Client: How can a nanobody grip a site that mixes exposed tyrosines and aliphatic side chains with charged loops? My target is a DUF1236 domain-containing protein from Acinetobacter.

Target sequence: MKTHWLLAASLALTAPALTLAAEETNSITTPDRVALTLGDSVQEMQTRMRASPIKVNSYELPATEKPNTLAVDYTYEIENMQYIITIVNNYVYKIKKENLDK

Starting nanobody: QVQLVESGGGSVQAGGSLRLSCAASGKSLRGMLVGWFRQAPGKEREGVAALAIILESTYYADSVKGRFTVSLDNAKNTVYLQMNSLKPEDTALYYCAAVEGRYDDSLNPENYEYWGQGTQVTVSA

A model of the two together, with the target as the first chain:
Amino acid sequence: MKTHWLLAASLALTAPALTLAAEETNSITTPDRVALTLGDSVQEMQTRMRASPIKVNSYELPATEKPNTLAVDYTYEIENMQYIITIVNNYVYKIKKENLDK
Amino acid sequence: QVQLVESGGGSVQAGGSLRLSCAASGKSLRGMLVGWFRQAPGKEREGVAALAIILESTYYADSVKGRFTVSLDNAKNTVYLQMNSLKPEDTALYYCAAVEGRYDDSLNPENYEYWGQGTQVTVSA
């Protein structure tokens, strides 16, 4: 006699976040109209963005991805866009963008 | 929009060596996770080796570790699989694959977006 446990698992009802979500992308057009893409160097990023970052934060990547690996987020605001560009091992590893207009 | 073309397959006696090449066009492999997969008749496709330049990481299936080496020539946009000490069990159709923006679970074929057509490797006893 097997009783199937009801899959009425306790779904933790989480309210949806109402914040603007940054979009992950593999390439962006920079102010000098040259693309920045995953795998570009940190120097290429600094040259092409033509601005100073407004914030720089460092953290470790999740160990499931690669243990003991430093990531550095560079945040830029250019016109109405925010870009968060993550550098790992001096390469562009991840790009997030967000339109700051409501 | 990335095209991958494998070459370098062939027949070799056990204990021999082969080097497979995978030339890419459309995008640089530098920003990608690149993997080698193989499928023998009647078996599921399995991961062999993978490389992520950004993470300075290489990955190998246990069955090939110490015998196979994956590398990238960025100038030629070409990834290689050097296969040494080949065994009859290495006989398979070998595929090159790539994906952008994902670097974990690197030997899982479901994580790859772009695939080559494959090149046959046959190892006789």
């Amino acid at each position: 006699m097997k009783t199937h446990w009801l899959l009425a698992a306790s779904l933790a009802l989480t309210a949806p976040a109402l914040t603007l979500a940054a979009e992950e992308t593999n390439s962006i057009t920079t102010p000098d109209r040259v693309a920045l893409t995953l795998g570009d160097s940190v120097q290429e990023m600094q040259t092409r963005m033509r601005a100073s970052p407004i914030k720089v934060n460092s953290y470790e990547l999740p160990a499931t991805e690669k243990p003991n690996t430093l990531a550095v987020d560079y945040t830029y605001e250019i016109e109405n866009m925010q870009y968060i560009i993550t550098i790992v091992n001096n390469y562009v590893y991840k790009i997030k963008k967000e339109n700051l207009d409501k | 929009q990335v095209q991958l073309v494998e070459s370098g397959g062939g027949s070799v006696q056990a204990g021999g060596s082969l080097r497979l090449s995978c030339a890419a066009s459309g995008k640089s492999l530098r920003g990608m996770l690149v993997g080698w997969f193989r499928q023998a008749p009647g078996k599921e496709r399995e991961g062999v080796a993978a490389l992520a330049i950004i993470l300075e990481s290489t990955y190998y299936a246990d069955s090939v570790k110490g015998r196979f080496t994956v590398s990238l020539d960025n100038a030629k946009n070409t990834v290689y699989l050097q296969m040494n000490s080949l065994k009859p069990e290495d006989t398979a159709l070998y595929y090159c694959a790539a994906v952008e923006g994902r670097y974990d679970d690197s030997l899982n074929p479901e994580n790859y977006e772009y695939w080559g057509q494959g090149t046959q490797v046959t190892v006789s006893a």

Consultant: It has to cover nonpolar surface without stranding polar groups. At the start, binder Ile53, Ile54, Leu55 and Tyr103 lie against a target strand bearing Tyr91 and Tyr93. Binder Arg30 pairs with target Asp40 and Glu44, and CDR2 hydrogen-bonds to target Lys66 and Asn89. All structures and outcomes here are computed, not measured. Numbering is sequential along each chain, and each trial is compared with the template, the best design so far.

Client: What happens with binder Ile54 to Val in CDR2 and Tyr103 to Lys in CDR3?

Consultant: The pair gives a large predicted loss, with no reliable binding pose. Ile54 covers target Gly39, Tyr91 and Tyr93, while Tyr103 rests on Tyr93. Both substitutions could thin that nonpolar cover.

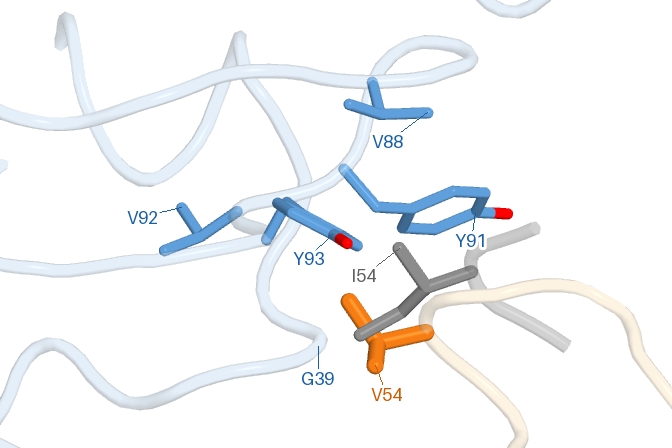
Ile54 to Val near target Gly39, Tyr91 and Tyr93, with the old side chain gray, the new one orange and target residues blue. Dashes in these pictures mark polar contacts in a single prediction; the text follows the consensus of the predictions, so the two can differ.

Client: And Gly31 to Asn in CDR1, with Ser57 to Ala?

Consultant: Predicted affinity decreases sharply, and the pose becomes uncertain. Gly31 grazes target Leu38 and Gly39, where a side chain may not fit. Alanine also lacks the hydroxyl that bonds Ser57 to target Lys66, so either could be responsible.

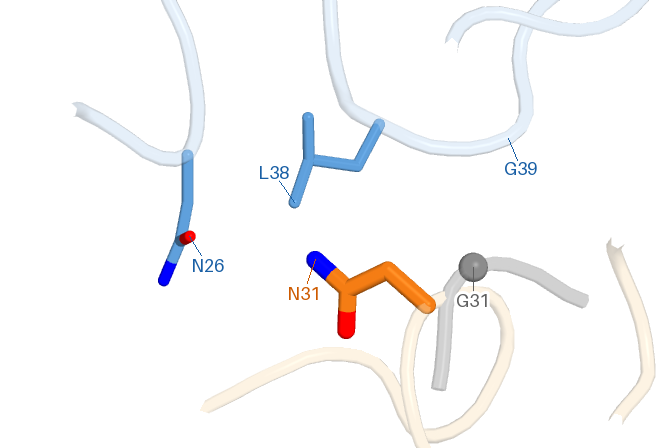
Gly31 to Asn beside target Asn26, Leu38 and Gly39.

Client: What about Gly31 to Leu with Leu55 to Tyr?

Consultant: This is computed to be very unfavorable, leaving no dependable placement. Leu55 sits against target Tyr93, its backbone bonded to Lys66. Added bulk at either position might crowd the interface.

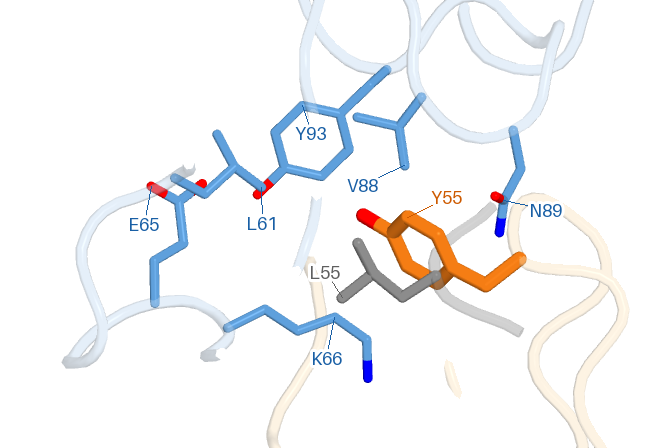
Leu55 to Tyr among target Glu65, Lys66, Val88 and Tyr93.

Client: Ser57 to Asp, together with Glu100 to Asp?

Consultant: That design is predicted to bind worse. Asp57 forms a salt bridge with target Lys66, but binder Glu56 loses its contacts with Lys66 and Asn89. The shorter Asp100 still touches target Asn26, while giving up the hydrogen bond to it and the contact with Leu38. These losses may outweigh the new charge pair.

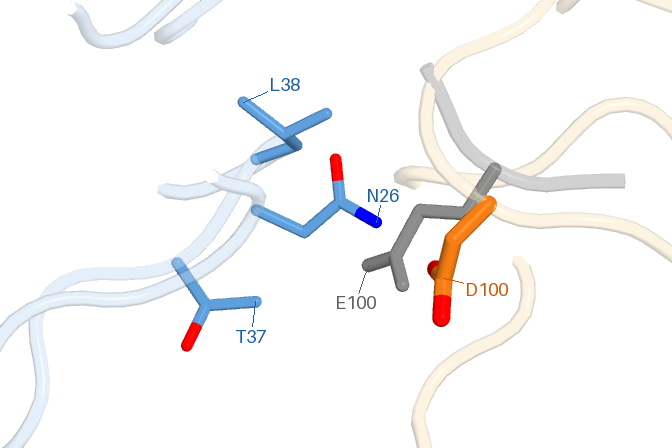
Glu100 to Asp near target Asn26, Thr37 and Leu38.

Client: How does Asp104 to Glu fare alone?

Consultant: Predicted affinity is essentially unchanged. Asp104 has no lasting contact, whereas glutamate reaches target Glu65. Repulsion between the acids may cancel the extra packing. The template stays.

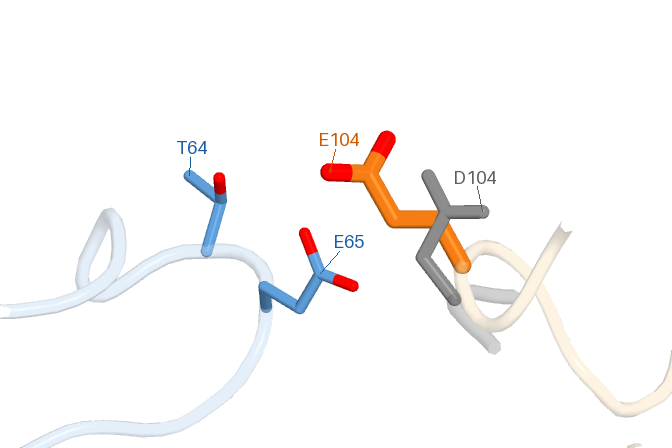
Asp104 to Glu beside target Thr64 and Glu65.

Client: Suppose Asp104 to Glu comes with Arg102 to Tyr?

Consultant: That brings a predicted gain and becomes the template. Arg102 has no stable partner, but Tyr102 lies against target Glu65 and Tyr93, while Glu104 only brushes Thr64. Since Glu104 alone is neutral, the ring probably supplies the benefit. Nearby, binder Leu55 gains packing against Lys66, while Tyr103 leaves Tyr93, Ile54 leaves Gly39 and Glu56 loosens from Asn89.

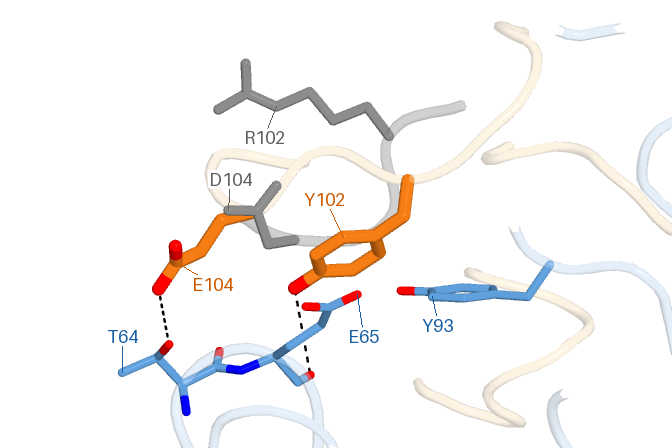
Arg102 to Tyr and Asp104 to Glu near target Thr64, Glu65 and Tyr93.

Client: What does Tyr103 to Lys do on this template?

Consultant: It is expected to enhance affinity, and is kept. Neither side chain holds onto the target, but binder Tyr102 gains a hydrogen bond to the backbone of target Thr64, perhaps because the loop settles differently. This casts suspicion on Val54 in the first trial, although Tyr103 still has a contact to lose in that design.

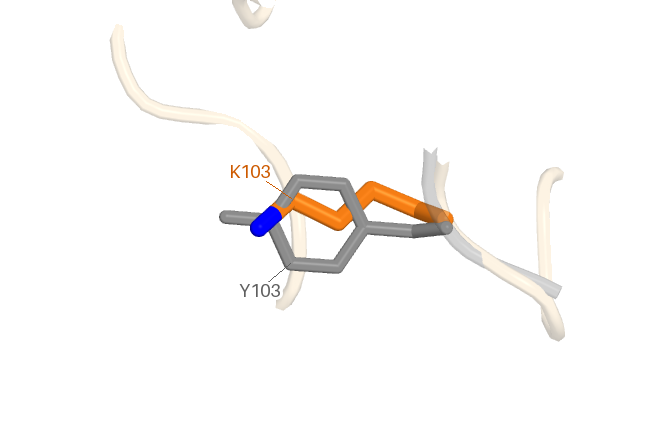
Tyr103 to Lys, with no target residue close enough to draw.

Client: And Ser106 to Thr with Glu113 to Lys, both in CDR3?

Consultant: Predicted affinity increases, so both join the template. Neither position makes steady target contact before or after, and hydrogen bonds from binder Glu100 to target Asn26 and from Tyr102 to Thr64 disappear. The contacts do not explain this gain.

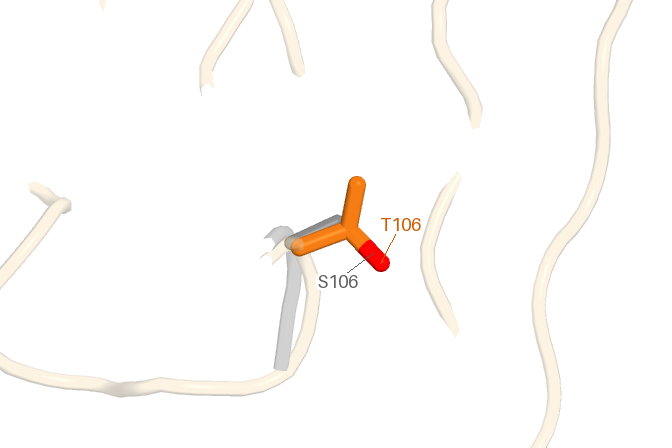
Ser106 to Thr, with no target residue within drawing range.

Client: What about Gly31 to Asp by itself?

Consultant: It produces a large predicted loss, and no convincing complex. Asparagine, leucine and aspartate differ chemically, yet all accompany the same outcome. Space beside target Leu38 and Gly39 may be tight, or the loop may need glycine's flexibility.

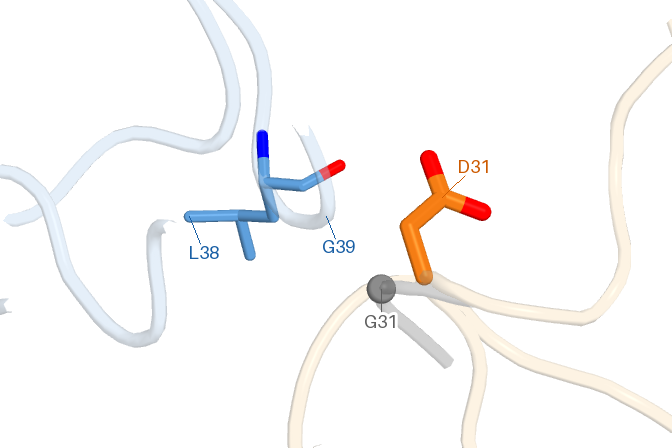
Gly31 to Asp next to target Leu38 and Gly39.

Client: Tyr102 to His?

Consultant: The nanobody is predicted to bind much worse. Histidine keeps the contact with target Tyr93 but loses Glu65, suggesting that the smaller ring cannot span both.

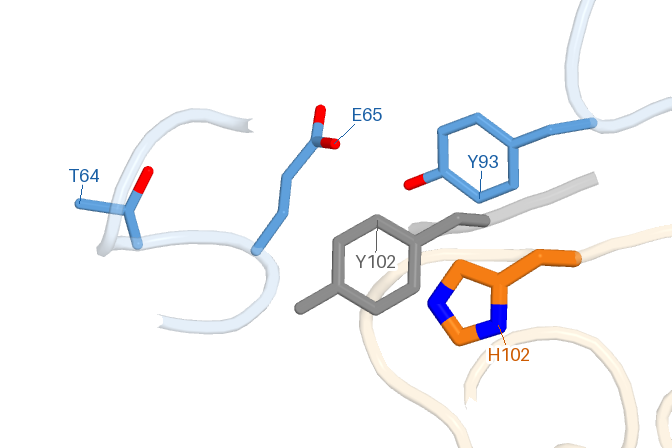
Tyr102 to His near target Thr64, Glu65 and Tyr93.

Client: How about Glu100 to Asn with Tyr102 to Asn?

Consultant: Together they are expected to reduce affinity greatly. Asn100 still meets target Asn26. Asn102 touches and hydrogen-bonds to Tyr93 but misses Glu65, and binder Arg30 slips off Gly39. A small amide seems a poor replacement for the ring, though this trial cannot separate the substitutions.

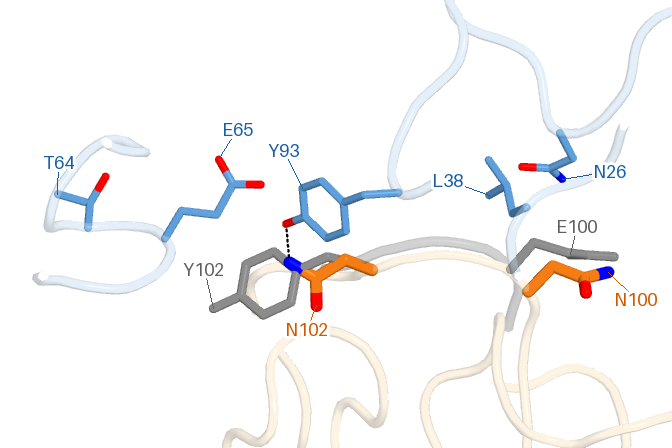
Glu100 to Asn and Tyr102 to Asn near target Asn26, Glu65 and Tyr93.

Client: What follows from Leu55 to Val?

Consultant: Predicted affinity decreases steeply. Valine retains the backbone bond to target Lys66 and the packing against Lys66 and Tyr93, so the contacts leave this unexplained. Leucine's shape may simply fill the space better.

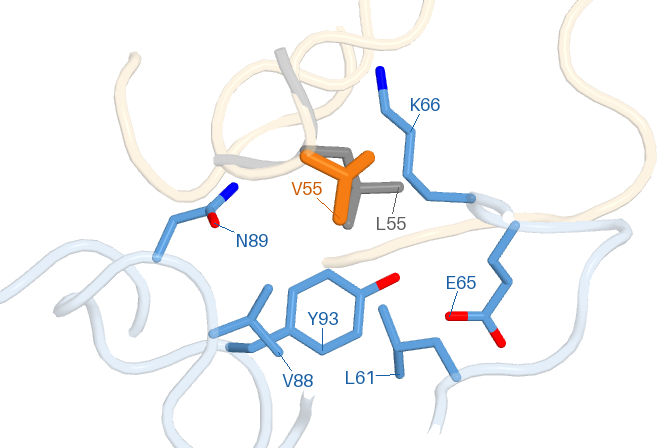
Leu55 to Val among target Leu61, Lys66, Val88 and Tyr93.

Client: And Arg30 to Ser with Ser57 to Asp?

Consultant: The combination is computed to be strongly unfavorable. Arg30 now lies against target Gly39 and Tyr91, and serine keeps only Tyr91. Asp57 turns a faint contact with Lys66 into a salt bridge, but binder Ile54 loses Tyr93, Glu100 loses Asn26 and Tyr102 loses Glu65. Both designs with that bridge shed other contacts, though neither isolates it.

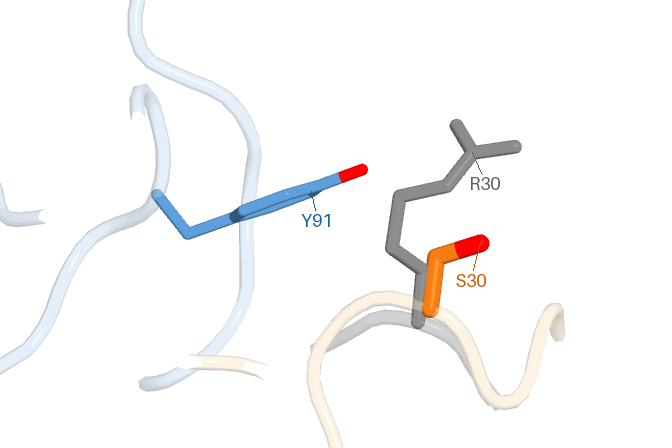
Arg30 to Ser near target Tyr91, with the old binder laid onto the new pose.

Client: Tyr102 to Arg, with Glu104 to His?

Consultant: That is a predicted loss. Arg102 stays against target Tyr93 and forms salt bridges with Glu24 and Glu65, but also presses against the like-charged Lys94. His104 gives up the light touch on Thr64. Charge pairing apparently does not compensate for the ring, although histidine may contribute to the drop.

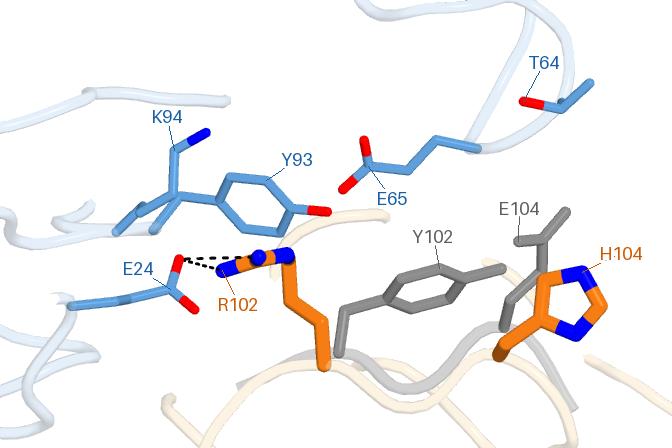
Tyr102 to Arg and Glu104 to His near target Glu24, Glu65, Tyr93 and Lys94.

Client: What about Ile54 to Trp and Glu56 to Leu?

Consultant: These are predicted to bind far worse, with no trustworthy pose. Ile54 nestles against target Val88, Tyr91 and Tyr93, its backbone bonded to Asn89, and tryptophan may be the wrong shape there. Leu56 also puts a nonpolar group where glutamate skims Lys66 and Asn89.

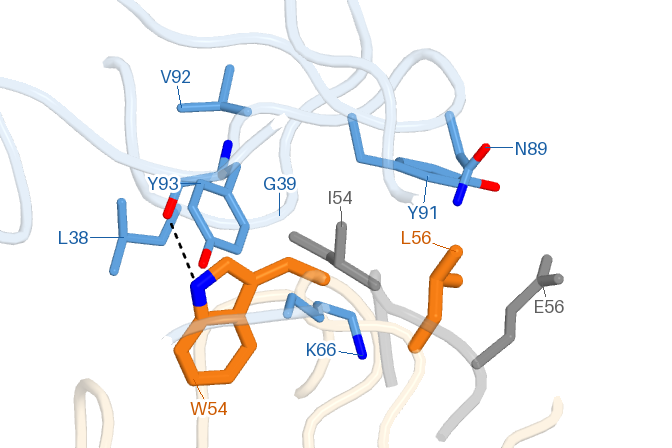
Ile54 to Trp and Glu56 to Leu near target Lys66, Asn89, Tyr91 and Tyr93.

Client: And Leu55 to Ile with Tyr59 to Phe?

Consultant: A large predicted loss results, and the binding geometry is unresolved. Isoleucine, like valine, branches next to the backbone, which may disturb the fit against target Lys66 and Tyr93. Tyr59 only grazes Glu65, but its missing hydroxyl could also matter.

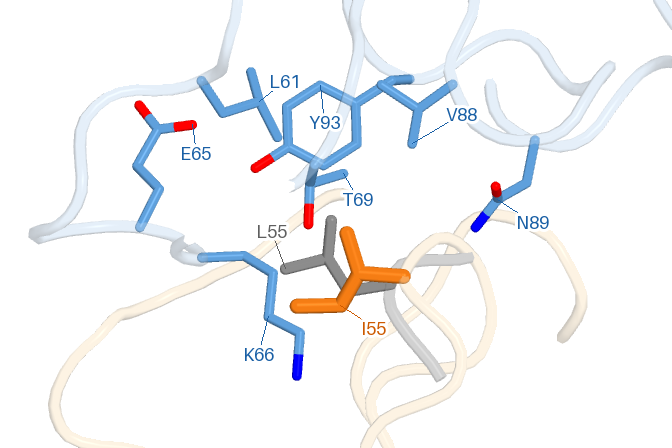
Leu55 to Ile among target Glu65, Lys66, Asn89 and Tyr93.

Client: Which design comes out best?

Consultant: The one carrying Arg102 to Tyr, Tyr103 to Lys, Asp104 to Glu, Ser106 to Thr and Glu113 to Lys. It is predicted to bind far better than the start, with a confidently modelled interface.

Final nanobody: QVQLVESGGGSVQAGGSLRLSCAASGKSLRGMLVGWFRQAPGKEREGVAALAIILESTYYADSVKGRFTVSLDNAKNTVYLQMNSLKPEDTALYYCAAVEGYKEDTLNPENYKYWGQGTQVTVSA

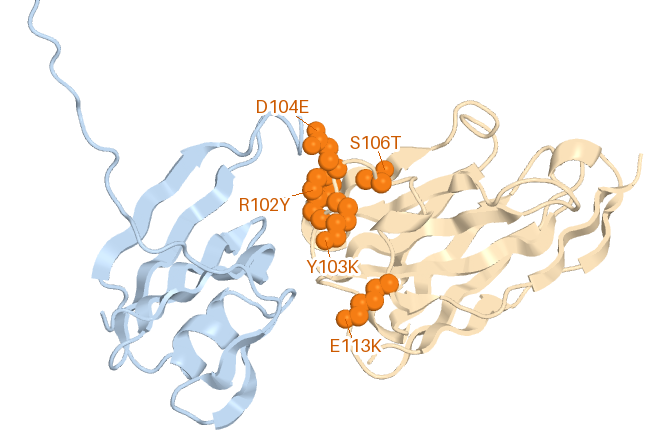
The final complex, with the target pale blue, the binder pale orange and side chains that differ from the start as orange spheres.

Client: So what does this target want from a binder?

Consultant: The predictions favor well-fitted packing around target Tyr93. That means an aliphatic binder Ile54 against Val88, Tyr91 and Tyr93, Leu55 against Lys66 and Tyr93, and the large ring of Tyr102 spanning Glu65 and Tyr93. Backbone hydrogen bonds to Asn89 and Lys66 hold CDR2 alongside. At the edges, the long side chains of binder Arg30 and Glu100 reach target Gly39, Tyr91 and Asn26, though evidence for these and Ile54 comes only from paired substitutions.

The predictions also favor keeping binder Gly31, and lysine at 103 once Tyr102 is present. They argue against reshaping Leu55, shrinking the ring at 102, or trading established packing for a new salt bridge.